# Reshaping a nanobody against the exodeoxyribonuclease 7 small subunit

The surface this nanobody covers on the bacterial exodeoxyribonuclease 7 small subunit is largely helical, with an N-terminal loop at one edge. Small hydrophobic patches lie among glutamates, glutamines and basic side chains.

Target sequence: MSKTKSFEVAIKELEQVVTQLESDELALERSIELFDQGTKLSQICAEQLEEAQKKIDSLIEKLSVEKQPEA

Starting nanobody: QVQLVESGGGLVQAGGSLRLSCAASGRAFDIGTYAWFRQAPGKEREFVAAVNRGGSTNYADSVKGRFTISRDNAKNTVFLQMNSLKPEDTAVYYCAATIIDLPSEYDDTYDYWGQGTQVTVSS

Predicted structure:
Amino acid sequence: MSKTKSFEVAIKELEQVVTQLESDELALERSIELFDQGTKLSQICAEQLEEAQKKIDSLIEKLSVEKQPEA
Amino acid sequence: QVQLVESGGGLVQAGGSLRLSCAASGRAFDIGTYAWFRQAPGKEREFVAAVNRGGSTNYADSVKGRFTISRDNAKNTVFLQMNSLKPEDTAVYYCAATIIDLPSEYDDTYDYWGQGTQVTVSS
Repeated sequence: MSKTKSFEVAIKELEQVVTQLESDELALERSIELFDQGTKLSQICAEQLEEAQKKIDSLIEKLSVEKQPEA
Repeated sequence: QVQLVESGGGLVQAGGSLRLSCAASGRAFDIGTYAWFRQAPGKEREFVAAVNRGGSTNYADSVKGRFTISRDNAKNTVFLQMNSLKPEDTAVYYCAATIIDLPSEYDDTYDYWGQGTQVTVSS
């Protein structure tokens, strides 16, 4: 199975997409395809951030339970 | 919409050489980066080499100094020159492509894939 793209890799690829979209010699069809790739990369980044937030939330909840168990 | 077709695979003795070709059709002039990956039986697919539009390259450590990737943009073709072949190089070799100008080692960077060509290196 392919390795899941890391946030760092996805950000670097998104930066390259932006650089290419700023090119002086960019055909319309190429711009659309690049924008589509940028959208896919942005979704990957958002999913990775959401997973990181869930992990942070879980760690915070764990600290709350250990610190003040309700009984 | 890009189709990739590999050719040039075959059987070669250890120490020998082979040259793989990959022809891109469809909207191939938009391709920013070509790459080669390989998959040996029972192993995961691994990165071999990549080259972007500007000629910047990336090679897996296991092939540095032995393999050379190059591209001919007028013909929408990428090549892999494989020298000093070892039995460990035996695998199906896949051509891959993306519109991004980044010679990435990660297979999910690449949107377009060929069907593969078998390379067998005998002892």

Numbering runs sequentially along each chain, without an antibody scheme. All structures and changes in binding described here are computed predictions, not measurements.

CDR3 dominates the starting interface, reaching from the target's N-terminus across both helices. Each round makes one or more replacements in the parent sequence, meaning the best nanobody so far.

## Round 1: R53P, I100V, S104G and Y106S

This combination is predicted to diminish binding and is dropped. In the parent, CDR2's R53 sits near the like-charged target R30. In CDR3, I100 rests against target Q16 and V17, S104 grazes target E13, and Y106 covers target K3 and V9. The variant cannot be placed reliably, but lost packing may outweigh any relief of repulsion.

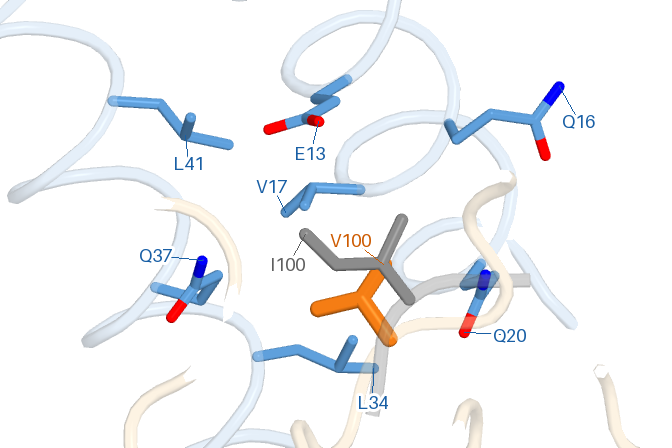
I100V near target Q16 and V17, with the old side chain gray, the new one orange and target residues blue. These views use one predicted model apiece and draw its polar contacts as dashes; the text counts only contacts that most of the models share.

## Round 2: D30N, I100F, D108N and D111K

The variant scores below the parent sequence. It removes aspartates that meet target R30, K5 and Q37, respectively, and enlarges binder I100. Losing negative charge beside basic residues could be costly, though the new geometry is uncertain and no replacement is tested alone.

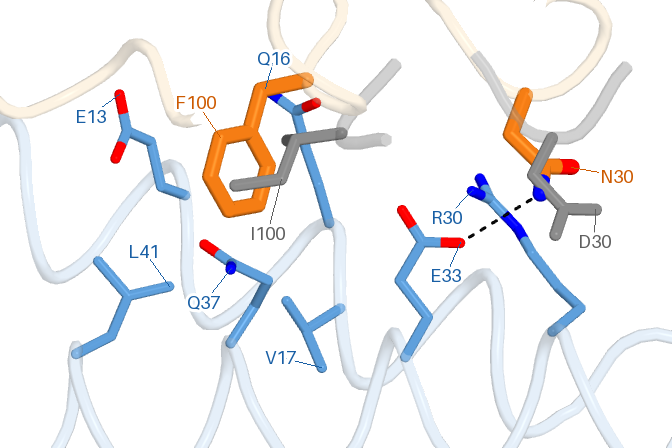
I100F and D30N with target Q16, V17 and R30.

## Round 3: F29S, N52T, I99D and D111K

The modelled interface deteriorates, so the parent stays. Binder F29 and N52 have no lasting target contacts, whereas I99 lies against target E33 and L34 and D111 hydrogen-bonds to target Q37. Putting aspartate beside a glutamate and a leucine is one plausible liability.

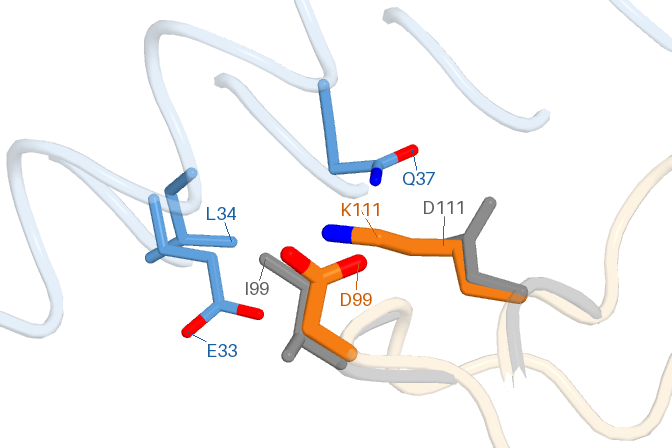
I99D and D111K overlaid on the parent's pose, near target E33, L34 and Q37.

## Round 4: T98F

This CDR3 replacement is predicted to be harmful in the current parent. T98 makes no stable contact with the target, and the variant has no dependable placement, so the contacts leave the result unexplained.

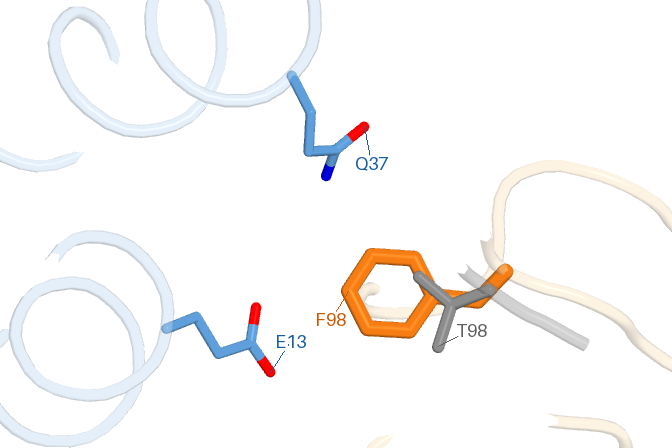
T98F with target E13 and Q37.

## Round 5: R27K

R27K scores level with the parent sequence and is not adopted. The CDR1 arginine has no persistent partner, and lysine only brushes target E29. Keeping the charge at a peripheral position seems to change little.

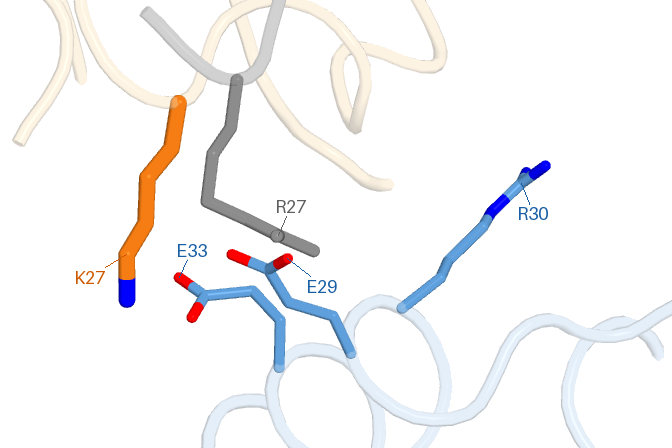
R27K near target E29, R30 and E33.

## Round 6: I99H

Histidine here is predicted to diminish binding. Binder I99 hydrogen-bonds through its backbone to target Q20 while its side chain leans on target E33 and L34. The more polar imidazole may suit that leucine poorly, although the model cannot settle on a pose.

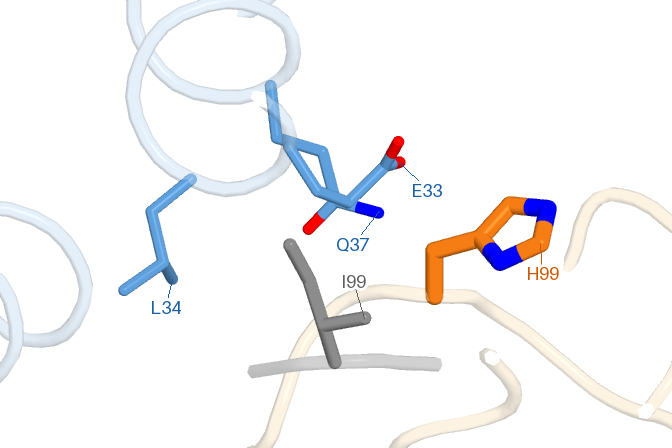
I99H beside target E33, L34 and Q37.

## Round 7: D30A and Y112R

The pair is predicted to be harmless but offers no gain, and the parent stays. In CDR1, A30 trades aspartate's packing against target R30 for a backbone hydrogen bond. In CDR3, R112 loses tyrosine's hydrogen bond to target E33. Neither original side chain appears essential here, though opposing effects could cancel.

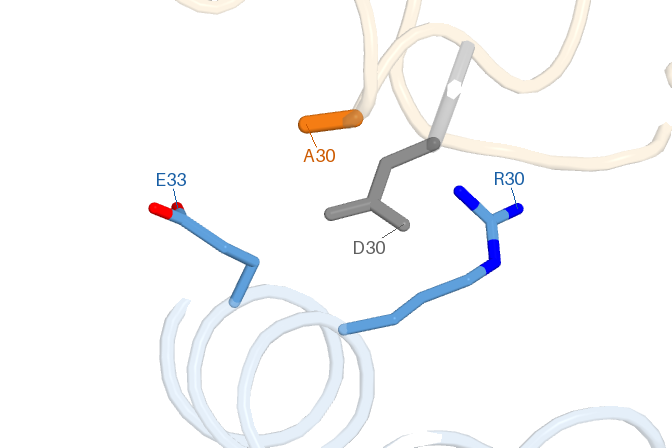
D30A with target R30 and E33.

## Round 8: T109D

With T109D, the design scores below its parent. This CDR3 threonine both touches and hydrogen-bonds to target E13. Aspartate swaps a hydroxyl donor for a carboxylate, which probably repels the glutamate.

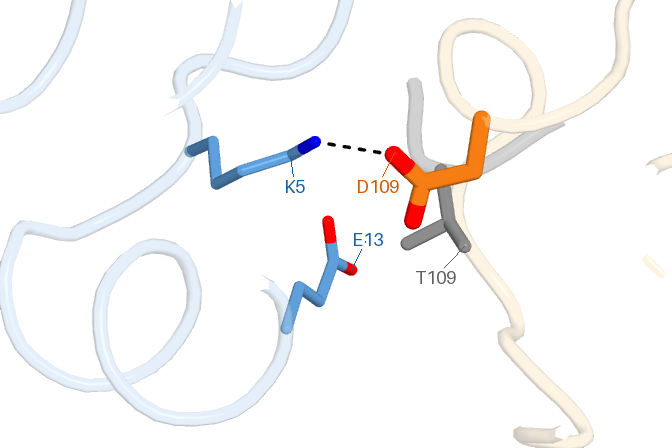
T109D near target K5 and E13.

## Round 9: D111N

This single replacement is predicted to boost binding greatly, and it enters the parent sequence. Binder D111 hydrogen-bonds to target Q37, whereas N111 bonds to target E33. Asparagine is about the same size but is neutral and can donate hydrogen bonds, which likely suits this acidic stretch of helix.

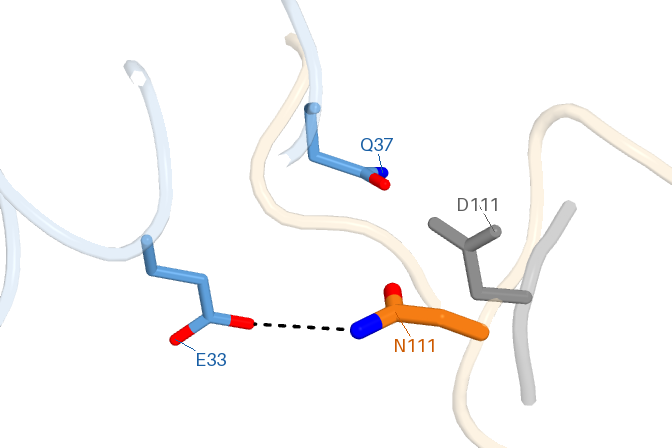
D111N with target E33 and Q37.

## Round 10: I99Y, S104H, E105D and Y112F

The modelled interface improves, and all four CDR3 replacements are carried forward. Y99 retains the backbone bond to target Q20 and extends its packing from target E33 and L34 to R30. H104 keeps the hydrogen bond that serine makes to target E13 in the current parent, adding packing against target V9 and E13. D105 preserves a salt bridge to target K3, while F112 stays against target E33 without the hydrogen bond.

Nearby, binder I100 gains contact with target E13, binder L102 reaches target Q16, and binder D101 moves its backbone bond from target Q20 to Q16. Broader packing may explain the gain, but no single replacement can take the credit.

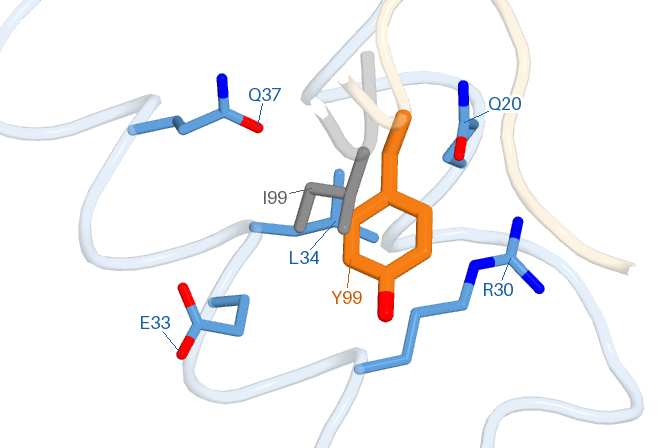
I99Y among target Q20, R30, E33 and L34.

## Round 11: R27H and T98N

Together these score far below the parent sequence. Binder R27 now lightly contacts target A27 and E29, and binder T98 hydrogen-bonds to target Q37. Disturbing that bond or losing positive charge near the glutamate might matter, but without a trustworthy pose the size of the drop is unexplained.

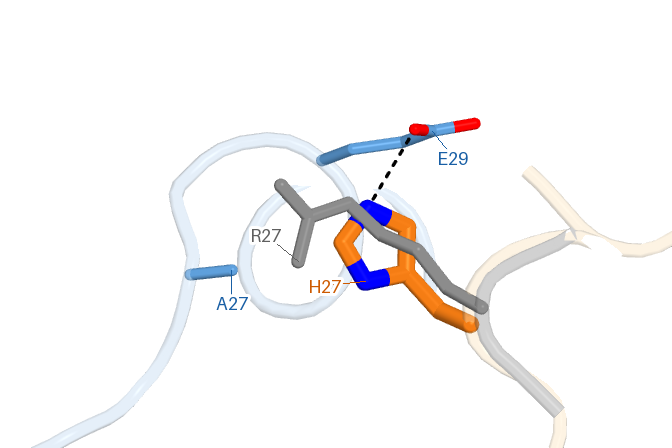
R27H beside target A27 and E29.

## Round 12: D30W, H104E, Y106S and T109Y

This set is predicted to be very harmful. In the parent, D30 forms a salt bridge with target R30, H104 and T109 hydrogen-bond to target E13, and Y106 spreads over target K3, T4, K5 and V9. The replacements plausibly break the bridge, bring like charge and bulk toward the glutamate, and strip away aromatic packing.

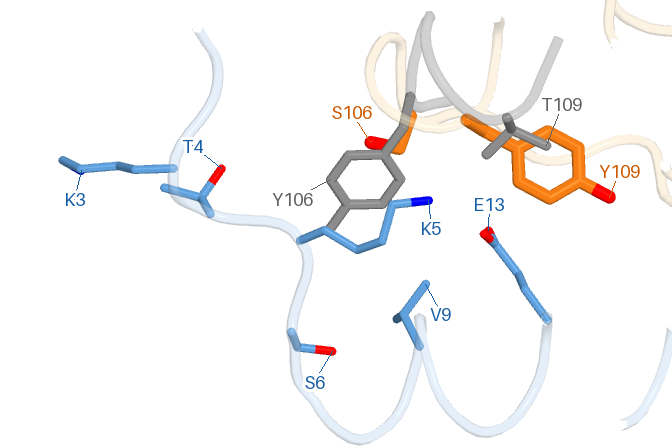
T109Y and Y106S with target K3, K5, V9 and E13.

## Round 13: D101N

Predicted binding is essentially unchanged, so D101 stays. Either residue hydrogen-bonds to target Q16 through the CDR3 backbone, which probably makes the side chain's charge unimportant. Compare binder position 111, where the same replacement matters greatly beside an acidic partner.

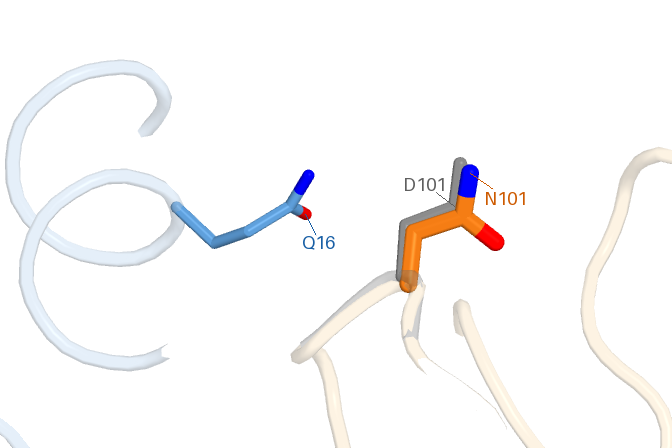
D101N next to target Q16.

## Round 14: R27Y, D30G, Y99H and Y106R

The modelled interface deteriorates sharply. Glycine cannot keep the salt bridge to target R30, H99 offers a smaller, more polar ring to target L34, and R106 would bring positive charge toward target K3 and K5. Binder R27 has only glancing contacts to lose. These are inferences from the parent, as the variant's position is unresolved.

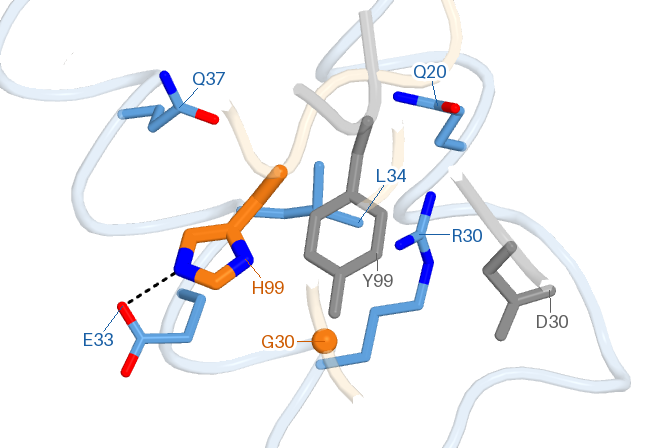
Y99H and D30G near target Q20, R30, E33 and L34.

## Round 15: T98F and N111Y

The pair is predicted to be helpful and joins the parent sequence. F98 gives up threonine's hydrogen bond to target Q37 and instead lies against target L34 and Q37. Y111 exchanges the bond to target E33 for one to D36, laying its ring along target E33, D36 and Q37.

Elsewhere, framework E44 gains a hydrogen bond to the backbone of target M1, and binder Y99 gains one to target E33. A backbone bond to target Q37 passes from binder T109 to D108.

T98F alone is unfavorable in round 4, so its effect may depend on its neighbors, or Y111 may offset its cost.

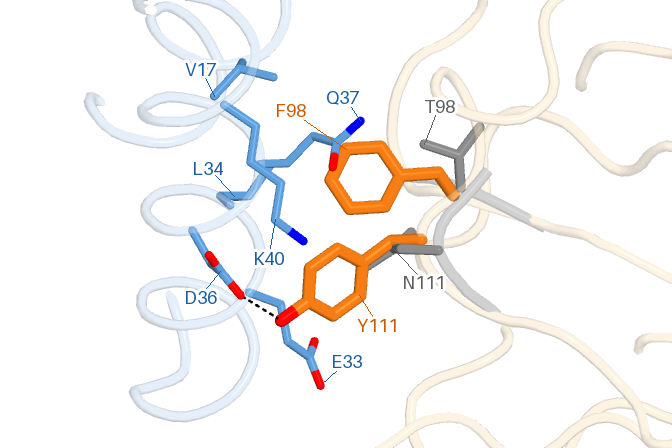
N111Y and T98F with target E33, L34, D36 and Q37.

## Round 16: R27K, Y99N, I100K and F112L

These replacements are predicted to diminish binding severely. In the parent, R27 touches target A27 and R30, Y99 spans target R30, E33 and L34, I100 meets target E13 and Q16, and F112 abuts target E33. Removing aromatic rings and charging a hydrophobic position probably undoes central packing, though the individual effects cannot be separated.

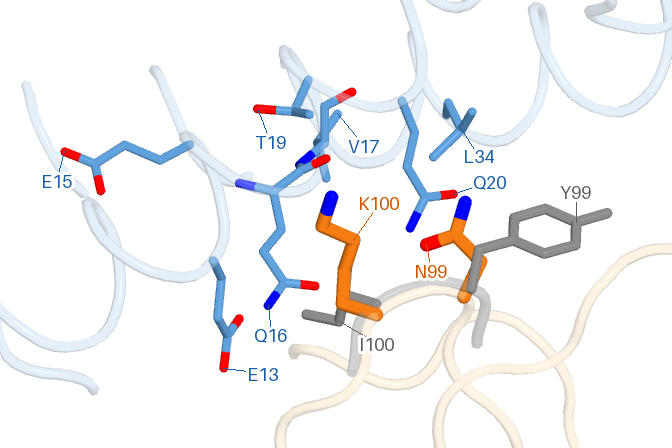
I100K and Y99N overlaid on the parent's pose, near target E13, Q16, Q20 and L34.

## Round 17: F112P

Proline scores far below phenylalanine and is rejected. The parent's ring rests against target E33. Since arginine is tolerated here without that contact in round 7, proline's restricted backbone and missing amide hydrogen are likelier causes, perhaps distorting the base of CDR3.

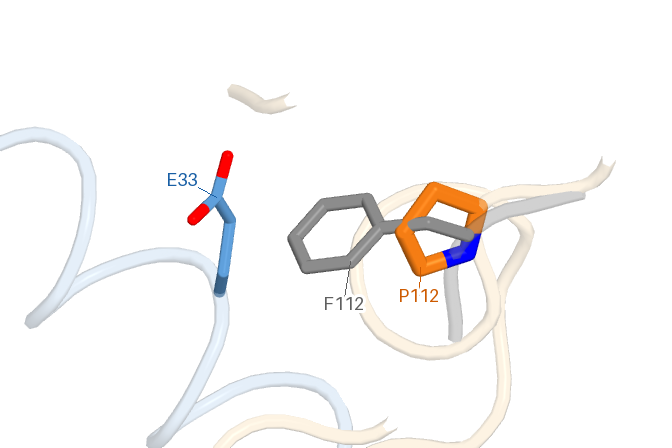
F112P overlaid on the parent's pose, beside target E33.

## Round 18: L102I

The modelled interface holds steady, and the parent keeps leucine. Both CDR3 side chains nestle against target K12, E13 and Q16, suggesting that this spot accepts either branching pattern.

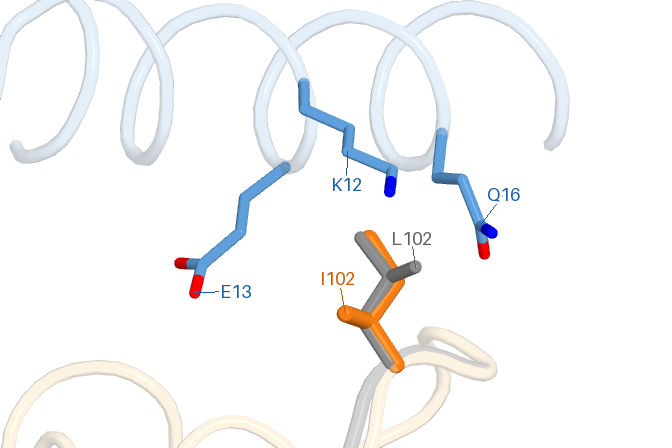
L102I with target K12, E13 and Q16.

## The resulting design

The best design overall is the one from round 15: QVQLVESGGGLVQAGGSLRLSCAASGRAFDIGTYAWFRQAPGKEREFVAAVNRGGSTNYADSVKGRFTISRDNAKNTVFLQMNSLKPEDTAVYYCAAFYIDLPHDYDDTYYFWGQGTQVTVSS

It carries T98F, I99Y, S104H, E105D, D111Y (by way of asparagine) and Y112F, all in CDR3. It scores far above the starting nanobody, and its interface is predicted with moderate confidence.

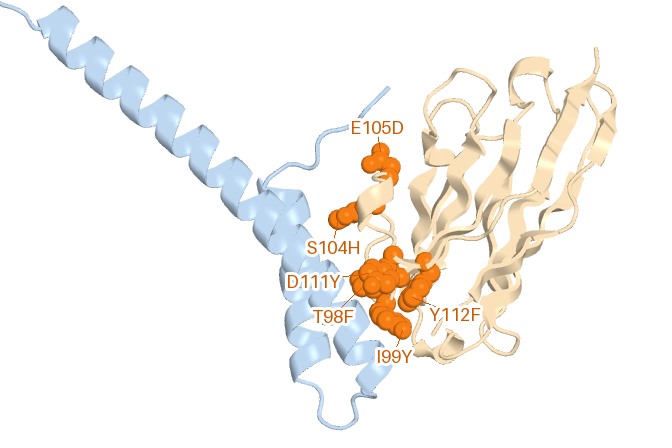
The whole final complex, with the target pale blue, the binder pale orange and side chains that differ from the start as orange spheres.

## What this target wants from a binder

The predictions favor uncharged, largely aromatic side chains against the target helix from R30 to Q37. Binder F98, Y99, Y111 and F112 fill this role, with the tyrosines also hydrogen-bonding to target carboxylates. These rings arrive in groups, so the clearest individual gain is the exchange of an acid for a neutral donor at binder position 111.

Around target E13 and Q16, the models favor aliphatic residues at binder positions 100 and 102 and hydrogen-bond donors at 104 and 109. Acidic side chains fit where they meet basic ones: binder D30, D105 and D108 pair with target R30, K3 and K5, respectively. Binder Y106 adds aromatic cover near the target's N-terminus.

The predictions argue against aspartate at binder positions 109 and 111, histidine at 99 and proline at 112. Small polar residues at 99 and loss of the ring at 106 also look unfavorable, though they appear only in combinations. Conservative replacements such as R27K, D101N and L102I leave predicted binding about where it is.